The starting design is an 86-residue helical minibinder that rests against an HTH arsR-type domain-containing protein from unclassified Solirubrobacterales. The structures and binding outcomes described here all come from computer prediction, and none has been measured.

The target's sequence: MTTATAETTTTAGNRFSEQTVESLAAVLHVLADPTRIRLIETLERRGSSTVSALTACLPISQQSVSHQLGVLRGAGMVTRRREGSWVHYELADWTGPWLLHQLADGLAGDTGPTS

The starting binder's sequence: DFLKEIKRRYKGRSVRILYLQVSAVAKKYPNFSYRQKMKAVVTFIAFIFPGNEEIKELRERSKRAESEEEIDKIFERLLDVLERLQ

Predicted complex (target, then binder):
């Protein structure tokens, strides 16, 4: 940690700590997938949902949906709950939805031609 | 309803920014469980105070919380932090 701080002062202009840069990259990496974006969007809209219900909302296989939920769960963005004989997924954190809304608003509502 | 429950539980705590976020979450996610709504509130409060390490820790704990009791404890700690910041 100490070397990162010293390197920051010698490179001038670094505003993000090494830890911040790593955190930003990790979040962006998880969000850089259309299926994961759709899953986050769908969970934000629906709340808790099963893999089969999420698959019905997406044009990909249930195996792919299940895999992508695993990636989101490993990143701490969703959690998995057992309710009776069914397994449900839901958002564990709102960083994903919040960031996606900011980016989407900027891309759609910027100086768009339809203004 | 969610806002009513929060007001009942935390009556006498003077933390305006908390109630603003509680209101916003209640409006945006009316059908979410108490636990999900509370996690959303914690996340959004953390965005308002991005440099506060106690709030960052509470947010990380909220991601792993599985029960309403765990969430309520996180929320009580969050309130204590917010009152000190005012």
């Amino acid at each position: 940690m100490t070397t990162a701080t010293a390197e920051t002062t010698t490179t001038a202009g670094n505003r993000f700590s090494e830890q911040t840069v790593e955190s930003l990259a990790a979040v962006l990496h998880v969000l850089a997938d259309p299926t994961r974006i759709r899953l986050i969007e769908t969970l934000e809209r629906r709340g808790s949902s099963t893999v089969s219900a999420l698959t019905a909302c997406l044009p990909i296989s249930q195996q792919s949906v299940s895999h992508q939920l695993g990636v989101l769960r490993g990143a701490g963005m969703v959690t998995r709950r057992r309710e009776g004989s069914w397994v449900h997924y839901e958002l564990a954190d709102w960083t994903g939805p919040w960031l996606l809304h900011q980016l989407a608003d900027g891309l759609a509502g910027d100086t768009g031609p339809t203004s | 309803d969610f806002l009513k429950e929060i007001k009942r539980r935390y009556k006498g705590r003077s933390v305006r920014i908390l109630y603003l976020q509680v209101s916003a979450v209640a409006k945006k996610y009316p059908n979410f469980s108490y636990r999900q709504k509370m996690k959303a509130v914690v996340t959004f409060i953390a965005f308002i105070f991005p440099g506060n390490e106690e709030i960052k820790e509470l947010r990380e704990r909220s991601k792993r919380a599985e029960s309403e009791e765990e969430i309520d404890k996180i929320f009580e700690r969050l309130l204590d932090v917010l009152e000190r910041l005012q």

The interface centres on the target's Trp94, a loop residue surrounded by the binder's Tyr29, Phe32, Ala40, Thr43 and Phe44. Next door, the binder's Phe44 and Phe47 lean on the target's Trp98. Salt bridges join binder Lys28 to target Glu44, binder Arg35 to target Glu90, and binder Arg59 to target Asp93. Each round makes substitutions in the best binder so far, called the baseline.

## Round 1: Ala24 and Phe47

What would you expect from changing alanine 24 to glutamate and phenylalanine 47 to leucine? Expect much stronger binding, probably. Position 24, in the binder's second helix, has no lasting contact with the target before or after. In the third helix, the smaller Leu47 stays against target Trp98 but lets go of Thr95.

Elsewhere, binder Lys39 now reaches target Trp94, and binder Glu66 gains a backbone hydrogen bond with target Arg81. The binder may be settling more snugly, though neither substitution can be credited alone. Both go into the baseline.

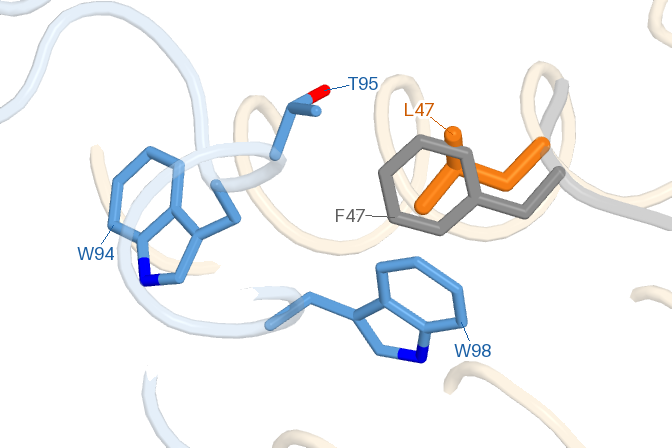
Phenylalanine 47 to leucine beside target Trp94, Thr95 and Trp98, with the old side chain in gray, the new one in orange and target residues in blue. Only one of the repeated predictions is pictured each time, with dashes for its possible hydrogen bonds; the discussion ignores those that don't recur across predictions.

## Round 2: Phe32, Lys39 and Leu47

Will phenylalanine 32 to tryptophan, lysine 39 to histidine and leucine 47 back to phenylalanine let the binder engage more strongly? No, far less strongly, by prediction. No reliable pose emerges. In the baseline, the loop residue Phe32 fits against target Glu44, Gly47 and Trp94, where a larger ring may be crowded. The other substitutions alter contacts with target Trp94 and Trp98, so any of them could be responsible.

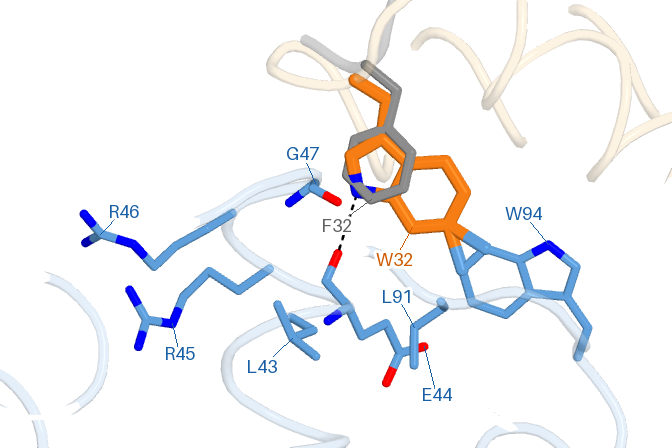
Phenylalanine 32 to tryptophan, near target Glu44, Gly47 and Trp94.

## Round 3: Arg35 and Phe44

Is a variant with arginine 35 to methionine and phenylalanine 44 to tyrosine worse than the baseline? Yes, it is predicted to be far worse, and its placement is uncertain. Uncharged methionine cannot keep the salt bridge to target Glu90, while tyrosine adds a polar hydroxyl to a ring that lay against target Trp94. Either might cause the loss.

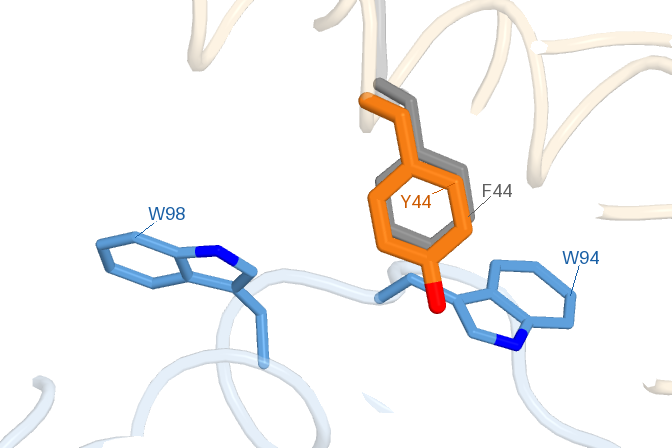
Phenylalanine 44 to tyrosine, with target Trp94 and Trp98.

## Round 4: Lys39

What should happen if the only substitution is lysine 39 to tyrosine? Expect much weaker binding, with no dependable pose. Lys39 extends from the third helix to lie against target Trp94, and a rigid ring probably cannot follow the path of that slender, flexible chain.

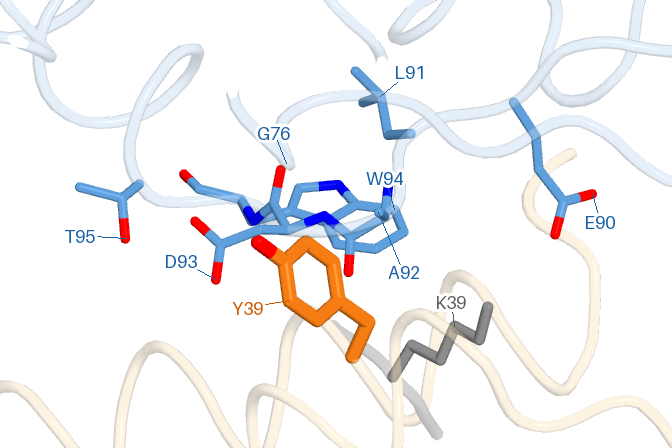
Lysine 39 to tyrosine, overlaid on the baseline pose near target Glu90, Asp93 and Trp94.

## Round 5: Phe44

Will changing phenylalanine 44 to leucine tighten the binder's hold? No, the predicted hold is far weaker, and the binder finds no clear position. Leucine is still hydrophobic, but it is shorter than the ring that touched target Trp94. Reach or shape may matter more here than greasiness alone.

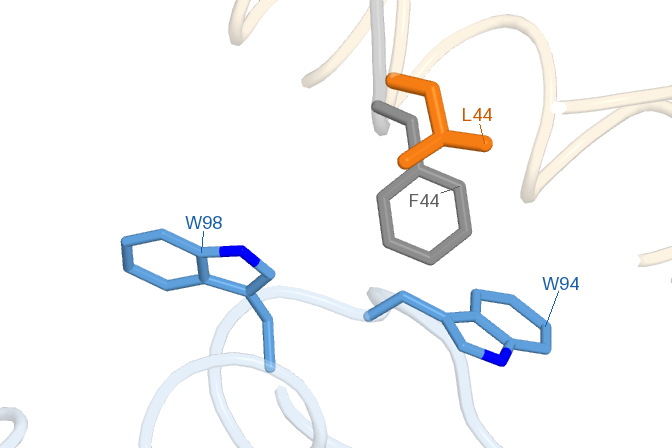
Phenylalanine 44 to leucine, overlaid on the baseline pose beside target Trp94 and Trp98.

## Round 6: Arg59

Does changing arginine 59 to lysine make a worse binder? Yes, a far worse one in the prediction. From the fourth helix, lysine keeps both the salt bridge to target Asp93 and the hydrogen bond to target Thr95. But the pose shifts: binder Lys28 loses its salt bridge with target Glu44, and target Trp94 loses its hydrogen bond with binder Tyr29 and its contact with binder Lys39. The shorter side chain may keep its partners only by pulling the binder out of place.

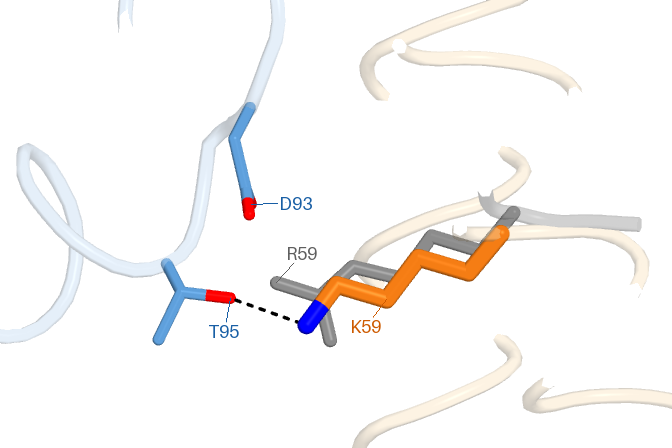
Arginine 59 to lysine, with target Asp93 and Thr95.

## Round 7: Lys39, Ala40 and Phe44

What would you expect from lysine 39 to glutamate, alanine 40 to histidine and phenylalanine 44 to leucine together? Much weaker binding is expected, with no trustworthy pose. All three original side chains touch target Trp94. Reversing a charge and adding bulk there could both hurt, although Leu44 already does great damage alone.

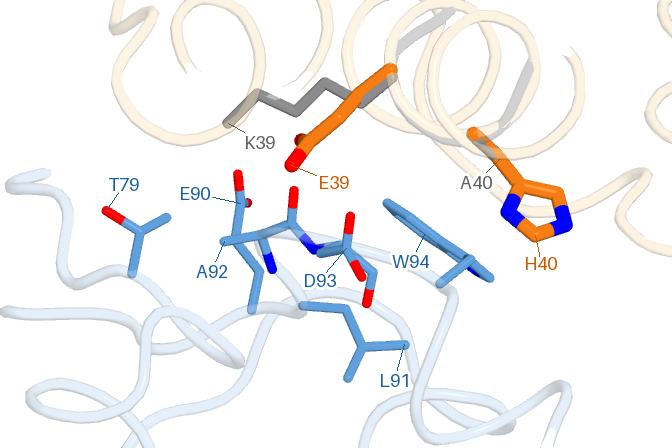
Lysine 39 to glutamate and alanine 40 to histidine, overlaid on the baseline pose near target Glu90, Asp93 and Trp94.

## Round 8: Tyr29, Phe32 and Lys63

Will tyrosine 29 to tryptophan, phenylalanine 32 to valine and lysine 63 to glutamate strengthen the interaction? No, it is computed to be far weaker, and the arrangement is unclear. The first two reshape the binder loop that covers target Glu44 and Trp94, where Tyr29 made hydrogen bonds. The third puts a negative charge where Lys63 met target Ala92 and Asp93, which could repel the aspartate. Their effects cannot be separated.

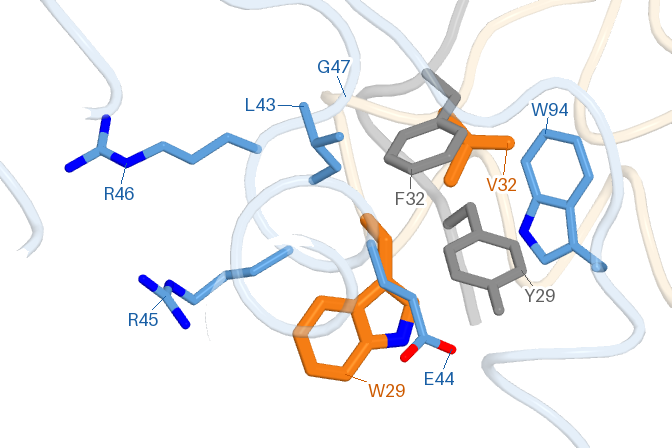
Phenylalanine 32 to valine and tyrosine 29 to tryptophan, overlaid on the baseline pose near target Glu44, Gly47 and Trp94.

## Round 9: Arg59

Is the arginine 59 to methionine variant worse than the baseline? Yes, far worse as modelled, with no convincing placement. Methionine is long, but it has neither a charge for target Asp93 nor a side-chain hydrogen bond donor for target Thr95. Alongside the lysine result, this suggests the site needs arginine's chemistry as well as its geometry.

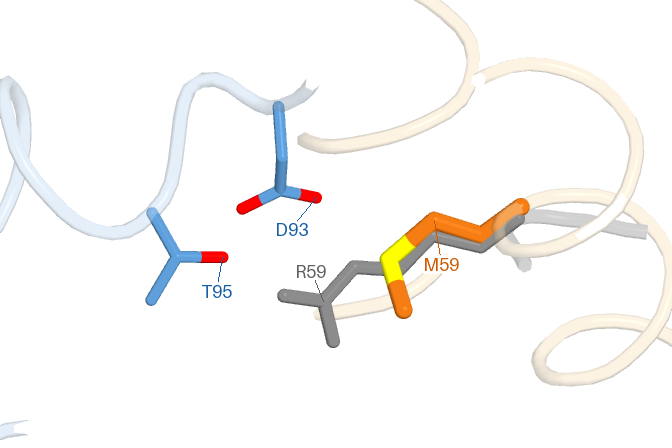
Arginine 59 to methionine, overlaid on the baseline pose beside target Asp93 and Thr95.

## Round 10: Leu47

What is likely to follow from changing leucine 47 to arginine? Expect binding to weaken greatly, leaving no settled pose. Leucine gives target Trp98 a compact, nonpolar neighbour. Arginine can stack on tryptophan, but its length and charge seem to fit poorly at this spot.

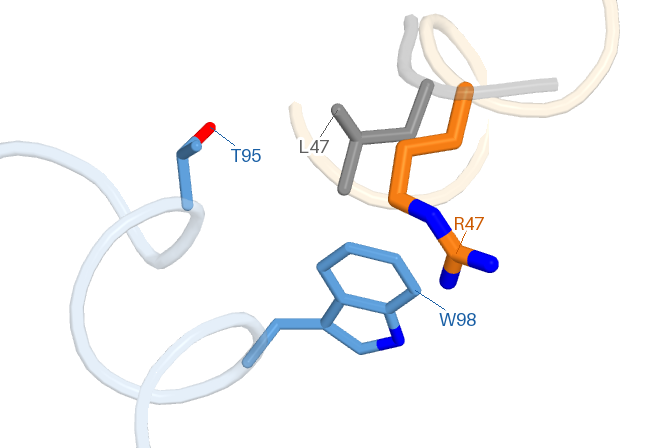
Leucine 47 to arginine, with target Thr95 and Trp98.

## Round 11: Lys63

Will changing lysine 63 to glycine help the binder engage? No, predicted binding is much weaker, and the pose is in doubt. Glycine removes the side chain that rested on target Ala92 and Asp93. It may also loosen the binder's fourth helix, which carries Arg59.

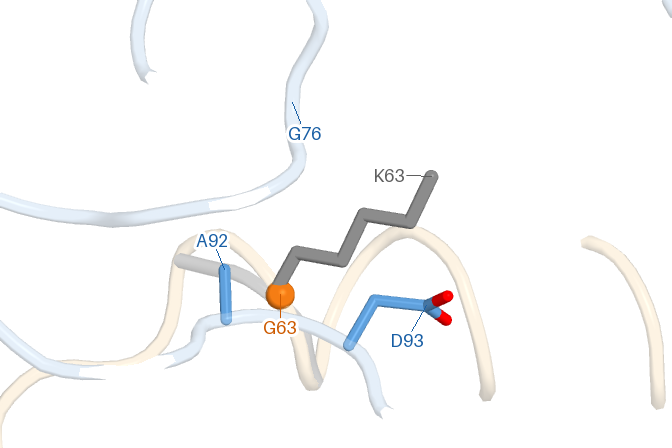
Lysine 63 to glycine, overlaid on the baseline pose near target Gly76, Ala92 and Asp93.

## Round 12: Phe44

Is the binder worse off after changing phenylalanine 44 to aspartate? Yes, it is predicted to be far worse. Where the ring touched target Trp94, the short, charged aspartate makes no consistent contact, and binder Lys39 also comes away from that tryptophan. Lost cover around Trp94 is a plausible cause.

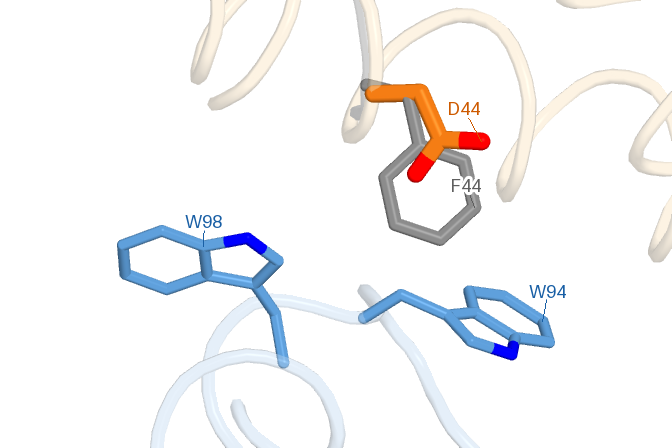
Phenylalanine 44 to aspartate, with target Trp94 and Trp98.

## Round 13: Arg35 and Leu47

What would you expect from pairing arginine 35 to lysine with leucine 47 to arginine? Expect much weaker binding, with no well-defined complex. Lysine keeps the charge that paired with target Glu90, but Arg47 is already harmful alone as a replacement for the leucine beside target Trp98. The round therefore says little about Lys35.

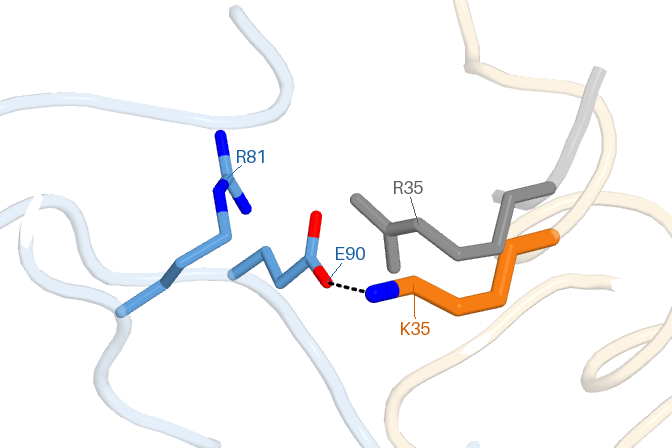
Arginine 35 to lysine, with target Arg81 and Glu90.

## Round 14: Phe32

Will changing phenylalanine 32 to glutamine let the binder engage more strongly? Yes, more strongly, according to the prediction. The ring simply lay against target Glu44, Gly47 and Trp94. Glutamine still touches Trp94, and its amide hydrogen-bonds to the backbone of target Leu43 and Glu44, near the end of a helix.

Binder Asn31 and Gln36 gain hydrogen bonds to the backbone of target Arg45 and Leu91, respectively, and binder Lys63 forms a salt bridge with target Asp93. In exchange, the binder gives up Lys28's salt bridge, Tyr29's hydrogen bond to target Trp94 and Arg35's packing against target Arg81. Shedding the bulky ring may matter as much as the new bonds. Gln32 joins Glu24 and Leu47 in the baseline.

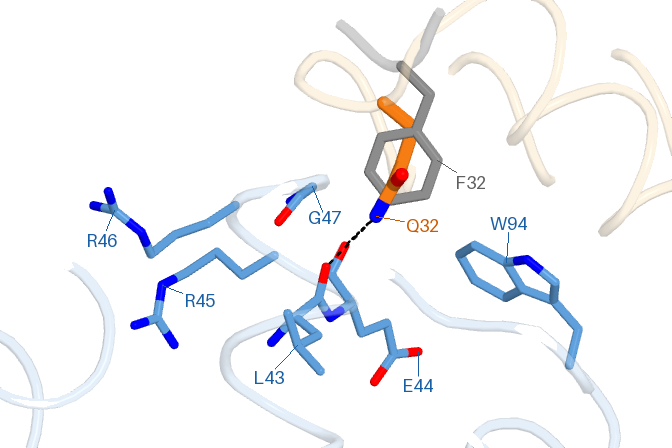
Phenylalanine 32 to glutamine, near target Leu43, Glu44 and Trp94.

## Round 15: Gln32 and Leu47

Is a variant with glutamine 32 to valine and leucine 47 to isoleucine worse than the baseline? No, it is predicted to be about equivalent. Val32 still touches target Trp94 and Ile47 still touches target Trp98, but the hydrogen bonds from binder positions 31 and 32 to the target backbone disappear. Either those bonds are dispensable or isoleucine makes up for them. The baseline stays as it is.

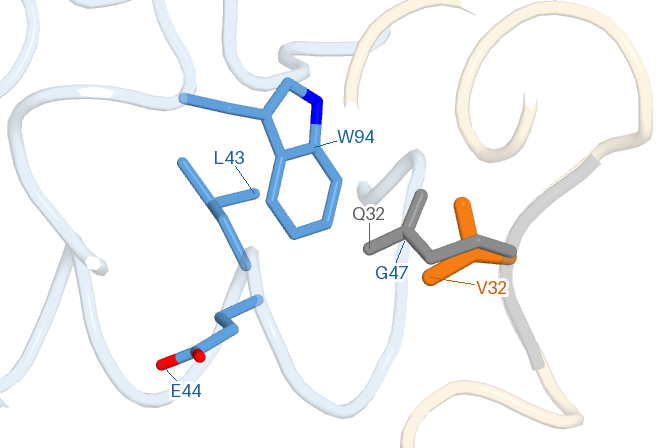
Glutamine 32 to valine, near target Leu43, Glu44, Gly47 and Trp94.

## Round 16: Thr43, Phe44 and Pro50

What should come of threonine 43 to serine, phenylalanine 44 to lysine and proline 50 to leucine? Expect stronger binding, probably. Ser43 keeps threonine's contact with target Trp94 and adds hydrogen bonds to that residue's backbone and to target Asp93. Phe44 touched both target tryptophans in this baseline, whereas Lys44 lies only against Trp98, which may suit its long chain and positive tip. In a binder loop, Leu50 reaches a largely hydrophobic patch of target Phe16, Thr20 and Leu24 that proline left unused.

Binder Val25 and Tyr29 also close on target Trp98, and binder Gln36 hydrogen-bonds to target Trp94. The binder loses the hydrogen bonds from Asn31 and Arg59 and the salt bridge from Lys63. No single substitution can claim the gain, and all three are carried forward.

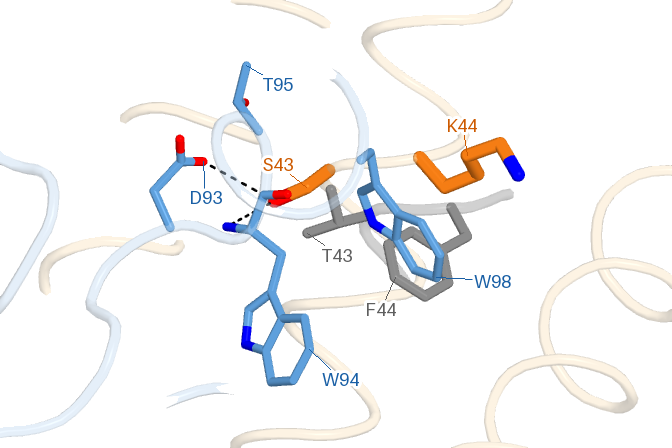
Threonine 43 to serine and phenylalanine 44 to lysine, with target Asp93, Trp94, Thr95 and Trp98.

## Round 17: Gln32

Will changing glutamine 32 to proline give a firmer grip? No, the modelled grip is far weaker, with no credible pose. Proline cannot make glutamine's hydrogen bonds to target Leu43 and Glu44, but the valine variant in round 15 manages without them. More likely, proline's rigid backbone distorts the binder's loop.

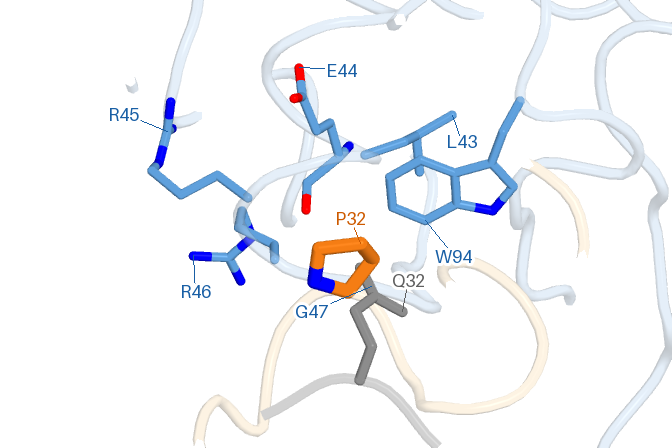
Glutamine 32 to proline, overlaid on the baseline pose near target Leu43, Glu44 and Trp94.

## What this target wants

The best design comes from round 16 and is predicted to bind far better than the start. Its new residues are Glu24, Gln32, Ser43, Lys44, Leu47 and Leu50.

Its sequence: DFLKEIKRRYKGRSVRILYLQVSEVAKKYPNQSYRQKMKAVVSKIALIFLGNEEIKELRERSKRAESEEEIDKIFERLLDVLERLQ

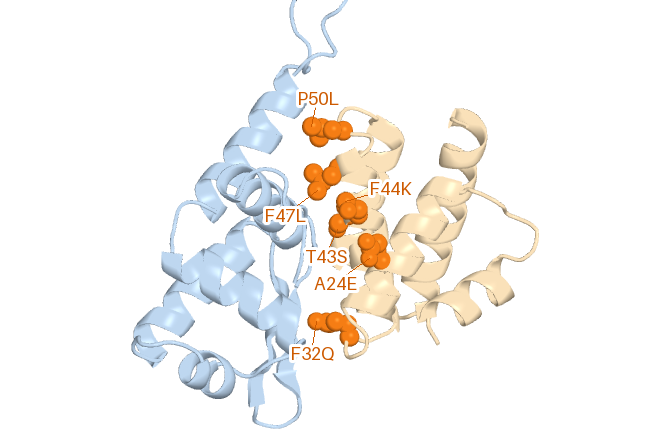
The whole final complex, with the target in pale blue, the binder in pale orange and the side chains that differ from the start as orange spheres.

The predictions favor a binder that wraps the target's Trp94 and Trp98. Binder Tyr29, Gln32, Gln36, Ala40 and Ser43 surround the first, while Val25, Tyr29, Lys44 and Leu47 cover the second. They favor a modest side chain such as glutamine at binder position 32 and a branched, nonpolar one at 47. Ser43, Lys44 and a hydrophobic Leu50 reaching toward target Phe16 are supported only as a set. Among the charged contacts, they favor arginine at 59 opposite target Asp93. Binder Arg35 remains paired with target Glu90, though it is never changed alone.

In the backgrounds tried, the predictions argue against proline at binder position 32, tyrosine at 39, the shorter leucine or aspartate at 44, arginine at 47, lysine or methionine at 59, and glycine at 63. They favor side chains whose length and shape suit the site, and keeping the same charge or hydrophobicity does not guarantee that.